Mutational analysis of an antibody Fv designed against a DUF433 protein

A helical glutamate, flanked by hydrophobic side chains, marked the site on the target, a DUF433 domain-containing protein from Trichocoleus. All structures and binding effects were computed and await experimental confirmation.

Target sequence: MTEIRELLNQYTELSLEVTGKVRVFKGTLVSAWFVLTLIEVGWSQEDIAKNYTSIQPEAIAALYEWCENQQNLKHALDVLRQGN

Starting Fv: VH: EVQLVESGGGLVQPGGSLRLSCAASGFTVSSGSIHWVRQAPGKGLEWVARINAKFGSIRYADSVKGRFTISADTSKNTAYLQMNSLRAEDTAVYYCAKINTEGKVLALDVWGQGTLVTVSS VL: DIQMTQSPSSLSASVGDRVTITCRASQDISQYGEDLLAWYQQKPGKAPKLLIYWASSLYSGVPSRFSGSGSGTDFTLTISSLQPEDFATYYCQQLDGGIITFGQGTKVEIK

Computed backbone of the complex, before any changes:
């Protein structure tokens, strides 16, 4: 069972481009918070990947599957709020 | 063909309880978030609660936390708002609403007709 | 939590006028090029109808006289040529981490 912080460390990094240091997917400016919001409202993994092609598909898949397996999307959001 | 229909509103005394229903059709109630939004007579819109049953995600506005419980029953394709310890300020039309993700819209584009809750002696 | 403040609270205008309504967030709501801000129209006795999403995207079936602009903390809804059917109350709304906040509303009256 992968902890959400390990998953975030693998695929995301703190952005140097935003005051307050927003966590974004590596090599992009797309925030992990935003992708979790898309999952929460009901976007499919495929729709996220199609619309945010700069993110590694593996990163979207890992985060989406974590949310499905843990059934605790609120916890993922809370972790990001602490580190954003 | 995506629709939401609220029911269960009515007149109730302060301190009483009421359960609102939000029947979904054209989609599965657990496929995304269902929201409750209320509007007191002559007042603006106030977000109340949301549930995403697939991911176990529930949130409440501070004004209702501890008194209201949102839930979903996938077998009936229905979301519920259990309202306890009702107060006069809870008097409002209660809407359920959702984001229809087929158009990649991130806003409440599906609304029910609303159900009136009146809390009065 | 983020608070949304609309201005003005009400206005009166004539058919054909350009109408501008503003919405200010208590903090920056941008998520790196994305503003999860929507505008709704509500007529008496009816549920709200979506007009604008993503701060500036026109919802399907909404007349092109409606437009949205702004980013970060300051957002604007514009009706370029007010029509009689535009008499309504308008709300802005933000979405942040699954929490929704509405502005207090702006009532538009046709003279």
């Amino acid at each position: 069972m992968t902890e959400i912080r390990e998953l975030l460390n693998q695929y995301t990094e703190l952005s140097l481009e935003v005051t307050g240091k927003v966590r974004v997917f590596k090599g992009t400016l797309v925030s992990a918070w935003f992708v979790l919001t898309l999952i929460e409202v009901g976007w499919s993994q495929e729709d996220i990947a199609k619309n945010y092609t700069s993110i590694q598909p593996e990163a979207i898949a890992a985060l989406y599957e974590w949310c499905e397996n843990q059934q605790n999307l609120k916890h993922a959001l809370d972790v990001l709020r602490q580190g954003n | 063909e995506v629709q939401l229909v609220e029911s269960g509103g009515g007149l109730v005394q302060p301190g009483g309880s009421l359960r609102l229903s939000c029947a979904a059709s054209g989609f599965t109630v657990s496929s995304g978030s269902i929201h409750w939004v209320r509007q007191a007579p002559g007042k603006g819109l106030e977000w109340v609660a949301r549930i995403n049953a697939k991911f176990g995600s529930i949130r409440y506005a501070d004004s209702v936390k501890g008194r209201f419980t949102i839930s979903a029953d996938t077998s009936k394709n229905t979301a519920y708002l259990q309202m306890n310890s009702l107060r006069a300020e809870d008097t409002a039309v209660y809407y359920c609403a959702k984001i229809n993700t087929e158009g990649k819209v991130l806003a409440l584009d599906v609304w029910g007709q609303g159900t009136l809750v009146t809390v009065s002696s | 939590d983020i608070q949304m403040t609309q201005s003005p609270s009400s206005l009166s205008a004539s058919v054909g006028d350009r109408v501008t309504i503003t919405c200010r967030a208590s903090q920056d709501i941008s998520q790196y090029g994305e503003d999860l801000l929507a505008w709704y129209q509500q007529k008496p006795g009816k549920a709200p109808k979506l007009l604008i999403y993503w701060a500036s995207s026109l919802y399907s079936g909404v007349p092109s006289r409606f437009s949205g602009s702004g980013s970060g903390t300051d957002f604007t809804l514009t009706i370029s040529s007010l029509q009689p059917e535009d008499f309504a109350t308008y709300y802005c709304q933000q979405l942040d981490g699954g929490i929704i906040t509405f502005g207090q509303g702006t009532k538009v009256e046709i003279k």

Binder residues are labelled HC (heavy chain) or LC (light chain), and unlabelled residues belong to the target. Numbering is sequential along each chain. The starting Fv served as the first lead.

(1) HC S33V replaced a CDR-H1 serine that hydrogen-bonded to the side chain and backbone of Glu40. The substitution greatly reduced predicted affinity. No reliable complex emerged, plausibly because valine has no hydroxyl to offer the glutamate.

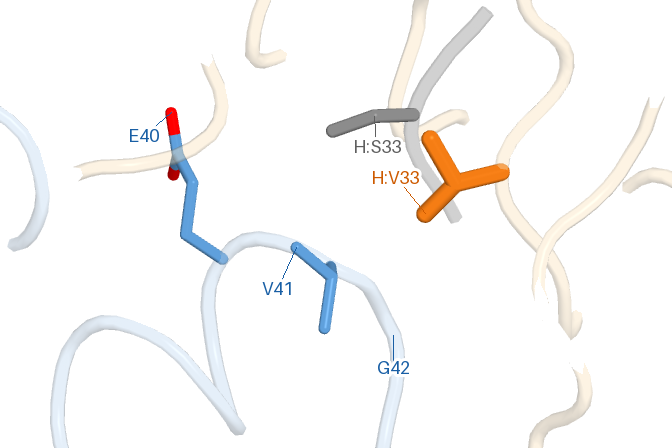
HC S33V beside Glu40, Val41 and Gly42, with the old side chain gray, the new one orange and target residues blue. Dashes in these pictures mark polar contacts in a single prediction; the discussion ignores those that don't recur across predictions.

(2) HC T101Q + HC K104G + HC L106W + LC L36F altered three CDR-H3 residues around Trp43 and an LC leucine against Phe34. Judged against the current lead, the set conferred much weaker predicted binding. The Fv could not be placed with confidence, and no single mutation could be blamed.

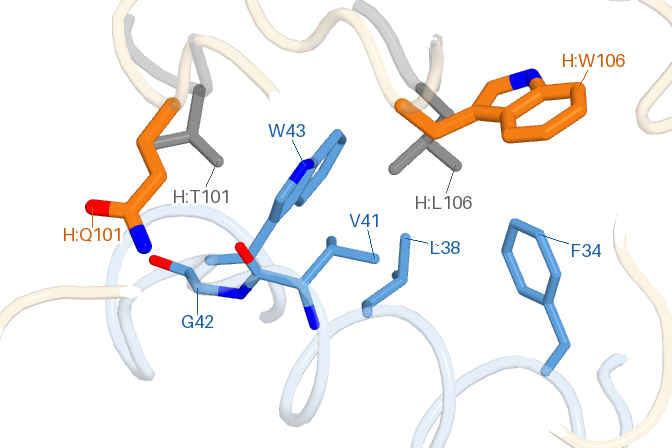
HC L106W and HC T101Q, overlaid on the earlier pose, near Phe34, Val41 and Trp43.

(3) HC F55Y added a hydroxyl to a CDR-H2 ring nestled among Ile39, Tyr64, Cys67, Glu68 and Leu73. It was likely a setback. The tyrosine lost contact with Tyr64, as well as the backbone hydrogen bonds to Asn72 and Leu73, suggesting that this pocket poorly accommodated a longer, polar-tipped ring.

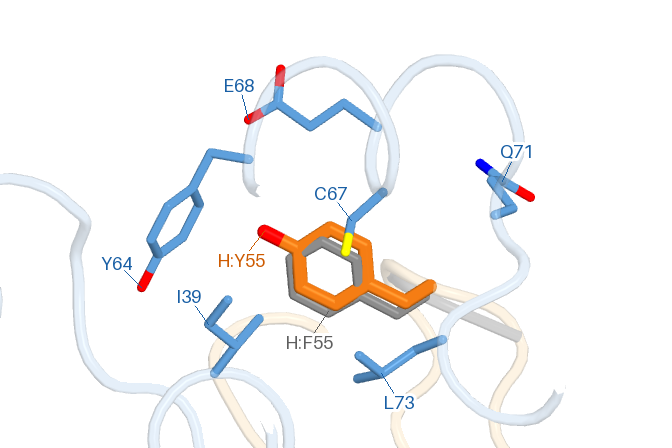
HC F55Y among Ile39, Tyr64, Cys67 and Leu73.

(4) HC K104F exchanged a CDR-H3 lysine lying against Trp43 and Asn51. It was predicted to leave a far poorer binder than the current lead. No dependable pose was found; perhaps a rigid ring could not replace a flexible, charged chain at this partly polar spot.

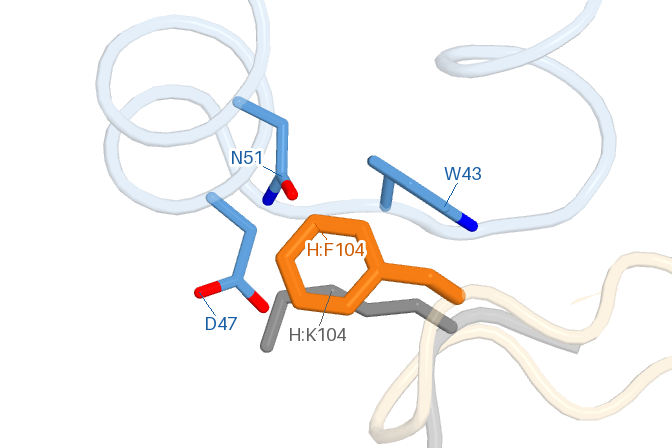
HC K104F, overlaid on the earlier pose, near Trp43, Asp47 and Asn51.

(5) HC S33L + HC S57A + HC I58V + LC E34D changed residues that met Glu40, Leu73, Lys74 (marginally) and Phe34, respectively. Computed affinity fell sharply, and the binding mode was unresolved. Losing the HC Ser33 hydroxyl may have sufficed, as mutant 1 suggested.

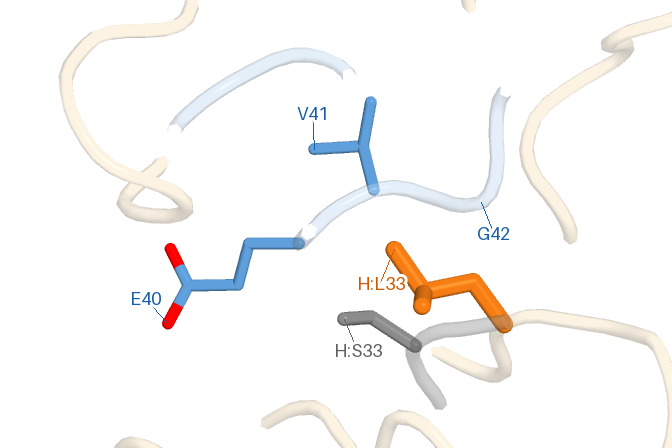
HC S33L beside Glu40, Val41 and Gly42.

(6) HC F55M + HC V105P + LC Y32N + LC G98S replaced the pocket phenylalanine, a CDR-H3 valine without stable contacts, a CDR-L1 tyrosine touching Ser15, Glu17, Val22 and Leu29, and a CDR-L3 glycine grazing Glu40. This mutant was predicted to grip the target better and became the current lead. HC Met55 occupied the pocket, HC Pro105 lay against Trp43 with a backbone hydrogen bond, LC Asn32 met Val30 and Phe34, and LC Ser98 hydrogen-bonded to Glu40. HC Arg59 also switched its salt bridge from Asp78 to Glu40. Fuller pairing of the glutamate may have helped, although no mutation was tested alone.

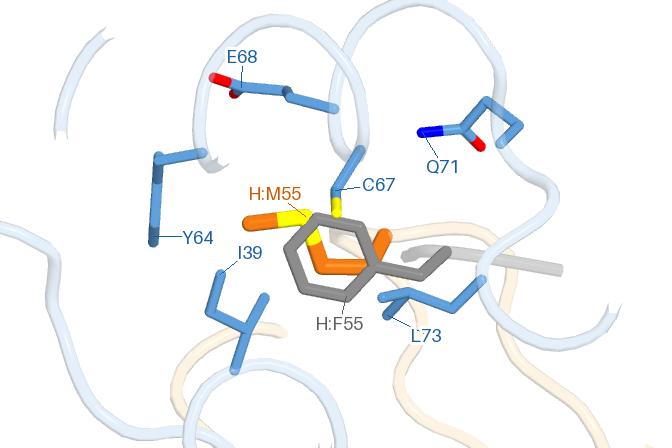
HC F55M among Ile39, Tyr64, Cys67 and Glu68.

(7) HC S31G + HC M55Q + LC L95V altered a serine brushing Gly42, the pocket methionine and a leucine against Val41. The substitutions reduced predicted affinity. In a different pose, LC Val95 still touched Val41, but HC Gln55 met Ser44, Tyr64 and the Gln45 backbone. Its amide probably suited the largely hydrophobic pocket less well than methionine.

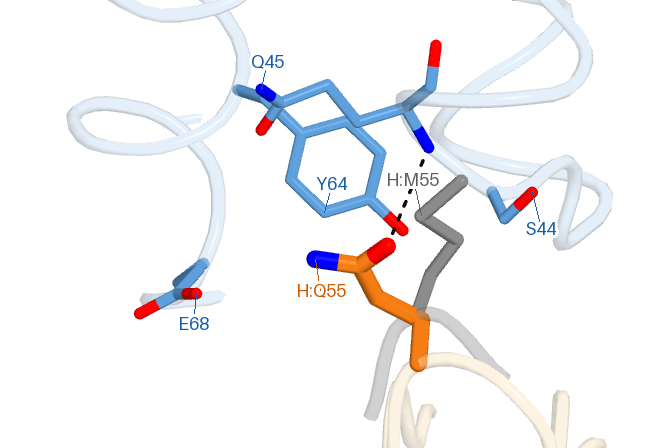
HC M55Q near Ser44, Gln45 and Tyr64, with the old binder overlaid on the new pose.

(8) HC R50T + HC A53L + LC G97L replaced an arginine salt-bridged to Glu40, an alanine without lasting contacts and a glycine skimming Trp33, Thr37 and Glu40. Relative to the current lead, the set conferred greatly diminished binding in the prediction. No credible complex formed, possibly through the lost charge pair or crowding by the leucines.

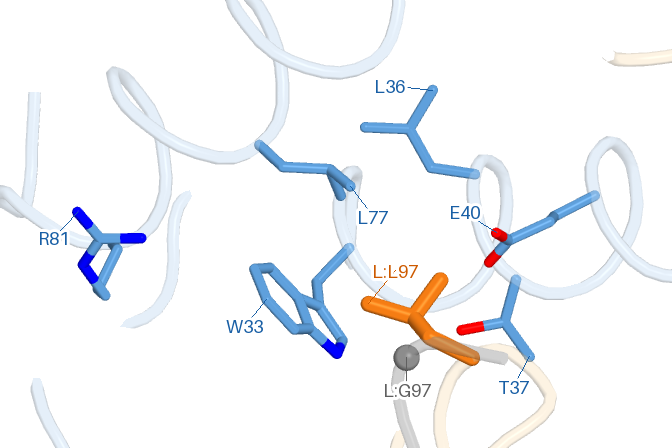
LC G97L near Trp33, Thr37 and Glu40.

(9) HC R59D reversed the charge of a CDR-H2 residue paired with Glu40. It was likely an improvement and was carried forward. The aspartate lay against Lys74, while HC Ser33 moved its hydrogen bonding from the Val41 backbone to that of Glu40, and HC Pro105 left Trp43. Charge complementarity with Lys74 may have contributed, although no salt bridge to it was modelled.

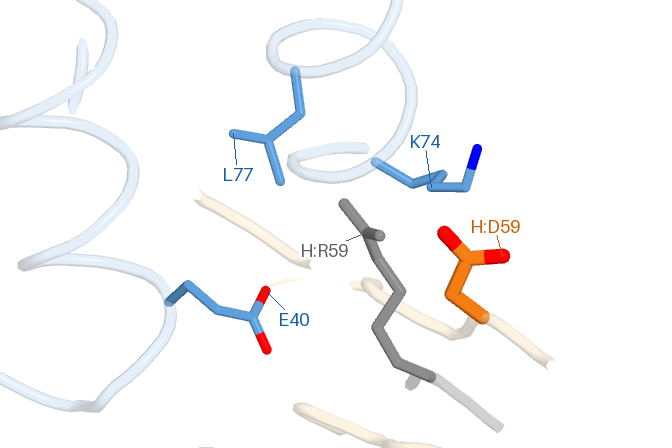
HC R59D near Glu40, Lys74 and Leu77.

(10) HC G56L enlarged a CDR-H2 glycine in faint contact with Gln71 through Lys74. Against the current lead, it was predicted to yield a poorer binder. The leucine rested on Gln71, but HC Asn52 lost its bond to the Ile39 backbone and HC Asp59 left Lys74, suggesting that the bulk displaced the loop.

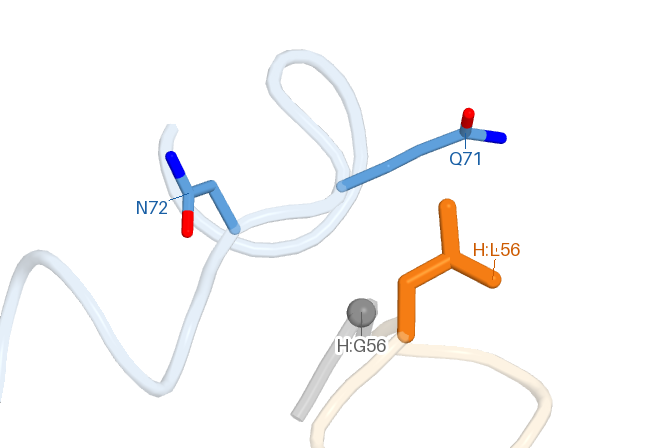
HC G56L beside Gln71 and Asn72.

(11) HC D59R + HC T101V + HC G103S changed the aspartate against Lys74, a threonine against Gly42 and Trp43, and a CDR-H3 glycine with no regular partner. Modelled affinity fell steeply. HC Arg59 regained Glu40, HC Val101 kept the threonine's contacts, HC Ser103 found no partner, and HC Ser33 shifted to Val41. These contacts did not explain so large a loss.

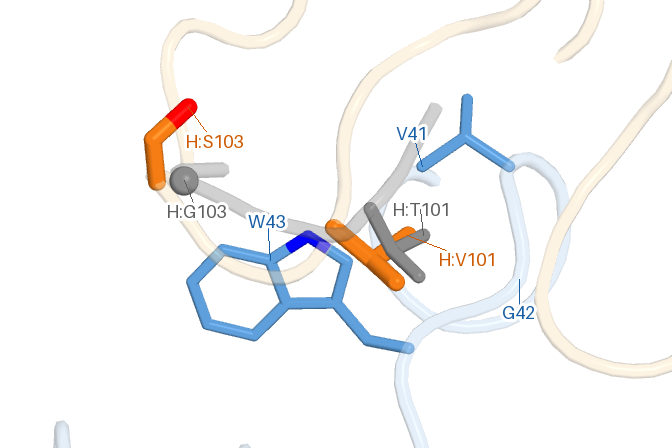
HC T101V and HC G103S with Val41, Gly42 and Trp43.

(12) LC G97Q replaced a CDR-L3 glycine whose backbone hydrogen-bonded to Thr37. This mutant was expected to grip the target less well. The glutamine reached Trp33, but the Thr37 bond disappeared, along with HC contacts to Ile39, Trp43 and Lys74. Glycine probably allowed a closer approach to the helix.

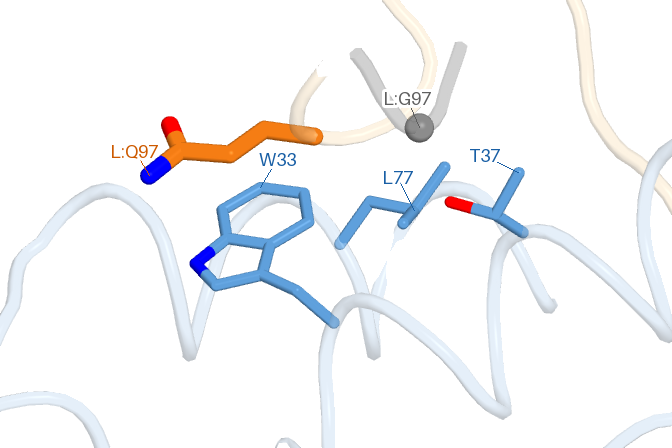
LC G97Q near Trp33, Thr37 and Leu77.

(13) HC S57H exchanged a CDR-H2 serine that hydrogen-bonded to Glu40 and touched Leu73. The substitution lowered computed affinity. Histidine kept a Glu40 bond and added others to the Glu68 and Gln70 backbones, but the pose shifted and HC Ser33 and HC Arg50 no longer packed against Glu40. The new bonds apparently did not repay that disturbance.

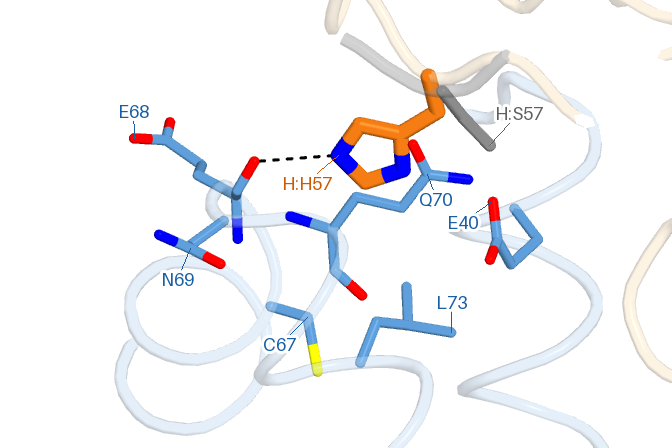
HC S57H near Glu40, Glu68 and Gln70, with the old binder overlaid on the new pose.

(14) HC N52Y + HC G56S + HC S57K + LC D96Y replaced an asparagine bonded to the Ile39 and Glu40 backbones, two small residues near Leu73 and an aspartate bonded to Trp33. Judged against the current lead, they conferred much poorer predicted binding. No pose was trustworthy, perhaps because larger side chains overcrowded CDR-H2.

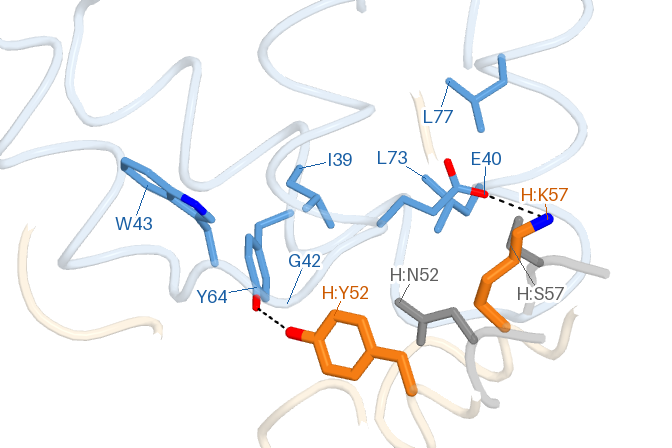
HC N52Y and HC S57K near Ile39, Glu40 and Leu73.

(15) HC D59R + HC G103S + LC E34D altered the aspartate against Lys74 and two residues lacking persistent contacts. The combination was likely a major setback. HC Arg59 paired with Glu40, HC Ser103 remained unengaged and LC Asp34 grazed Tyr52. Mutant 11 shared both HC mutations, so their effects could not be separated, though losing glycine may have strained CDR-H3.

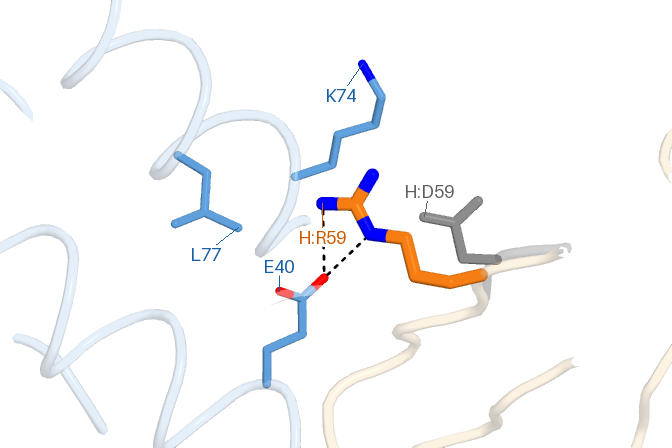
HC D59R near Glu40 and Lys74, with the old binder overlaid on the new pose.

(16) HC N52V + LC Q31Y + LC D96F changed the backbone-binding asparagine, a glutamine against Phe34 and the aspartate on Trp33. They were predicted to leave a much weaker binder than the current lead, with no well-defined complex. As in mutant 14, loss of the HC Asn52 amide was a plausible but unisolated cause.

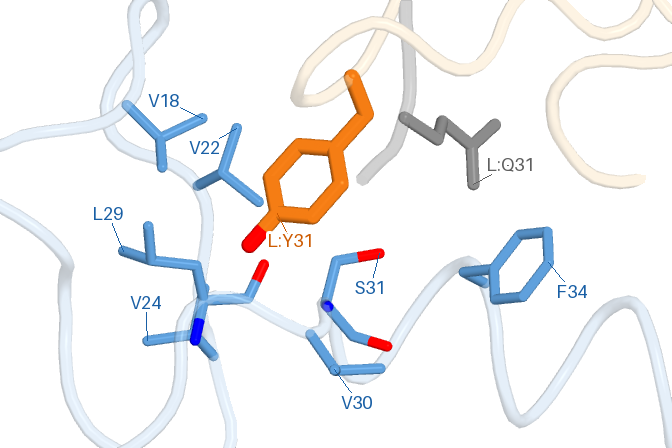
LC Q31Y, overlaid on the earlier pose, near Leu29, Val30 and Phe34.

(17) LC D96S shortened the CDR-L3 aspartate that lay against Trp33 and hydrogen-bonded to it. Predicted affinity stayed about where it was, and the current lead was retained. Serine scarcely reached Trp33, while HC Gly56 gained backbone bonds to Leu73 and Lys74. The aspartate's bond therefore seemed dispensable or readily offset.

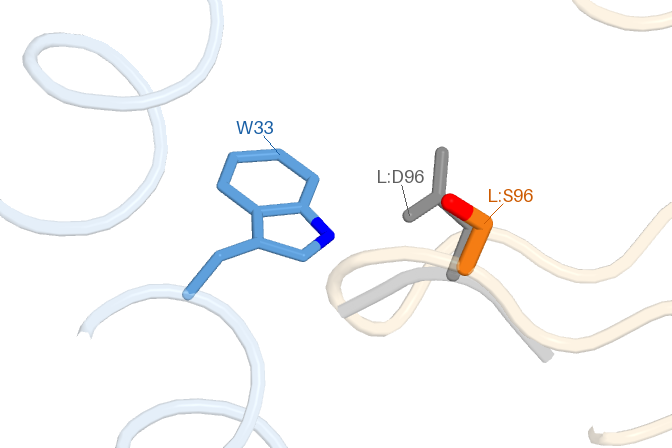
LC D96S beside Trp33.

(18) HC D59R + HC T101V + LC D96W replaced the aspartate against Lys74, the threonine against Gly42 and Trp43, and the aspartate on Trp33. This mutant was predicted to grip the target better and became the current lead. In a shifted pose, LC Trp96 lay against Trp33 and Phe34, HC Arg59 salt-bridged Glu40, HC Val101 had no stable contact, and HC Pro105 regained its Trp43 bond. Both HC mutations had also appeared in mutant 11, so the contrast probably reflected the new aromatic packing, retention of HC Gly103, or both.

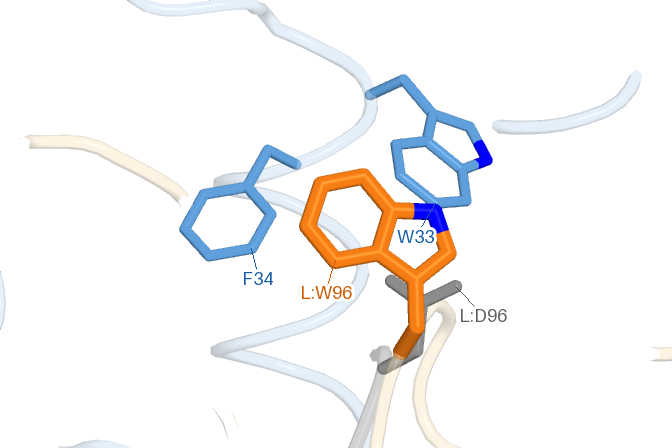
LC D96W beside Trp33 and Phe34, with the old binder overlaid on the new pose.

Mutant 18 was the best design overall, with a confidently modelled interface and far better predicted binding than the starting Fv. It carried HC F55M + HC T101V + HC V105P + LC Y32N + LC D96W + LC G98S, with HC position 59 back at arginine.

Final Fv: VH: EVQLVESGGGLVQPGGSLRLSCAASGFTVSSGSIHWVRQAPGKGLEWVARINAKMGSIRYADSVKGRFTISADTSKNTAYLQMNSLRAEDTAVYYCAKINVEGKPLALDVWGQGTLVTVSS VL: DIQMTQSPSSLSASVGDRVTITCRASQDISQNGEDLLAWYQQKPGKAPKLLIYWASSLYSGVPSRFSGSGSGTDFTLTISSLQPEDFATYYCQQLWGSIITFGQGTKVEIK

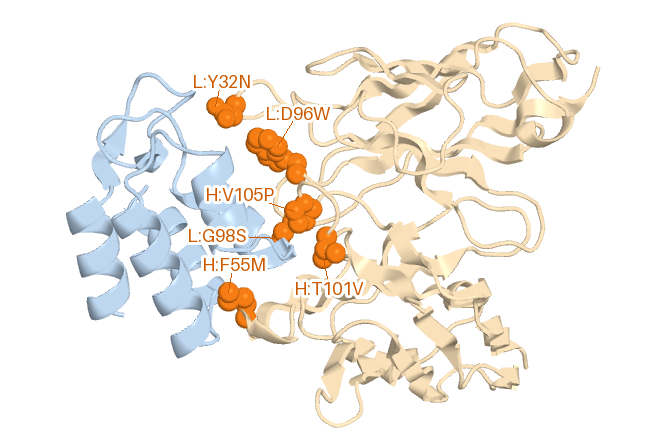
The final complex, with the target pale blue, the binder pale orange and side chains differing from the start as orange spheres.

Overall, the predictions favored surrounding Glu40 with positive charge from HC Arg50 and small hydroxyls from HC Ser57 and LC Ser98, while HC Ser33 and HC Asn52 bonded to the backbone from Ile39 to Val41. HC position 59 depended on context: aspartate won the only direct comparison, yet the best design paired arginine with Glu40.

Around this polar centre, the favored design placed hydrophobic HC Met55 in the pocket lined by Ile39 and Tyr64, HC Lys104 and HC Pro105 against Trp43, and aromatic LC Trp96 against Trp33 and Phe34, although the new residues were tested only in combination. Single mutations argued against valine at HC 33, tyrosine at HC 55, phenylalanine at HC 104, and added bulk at HC 56, HC 57 or LC 97, where small residues appeared to let the loops sit close to the target.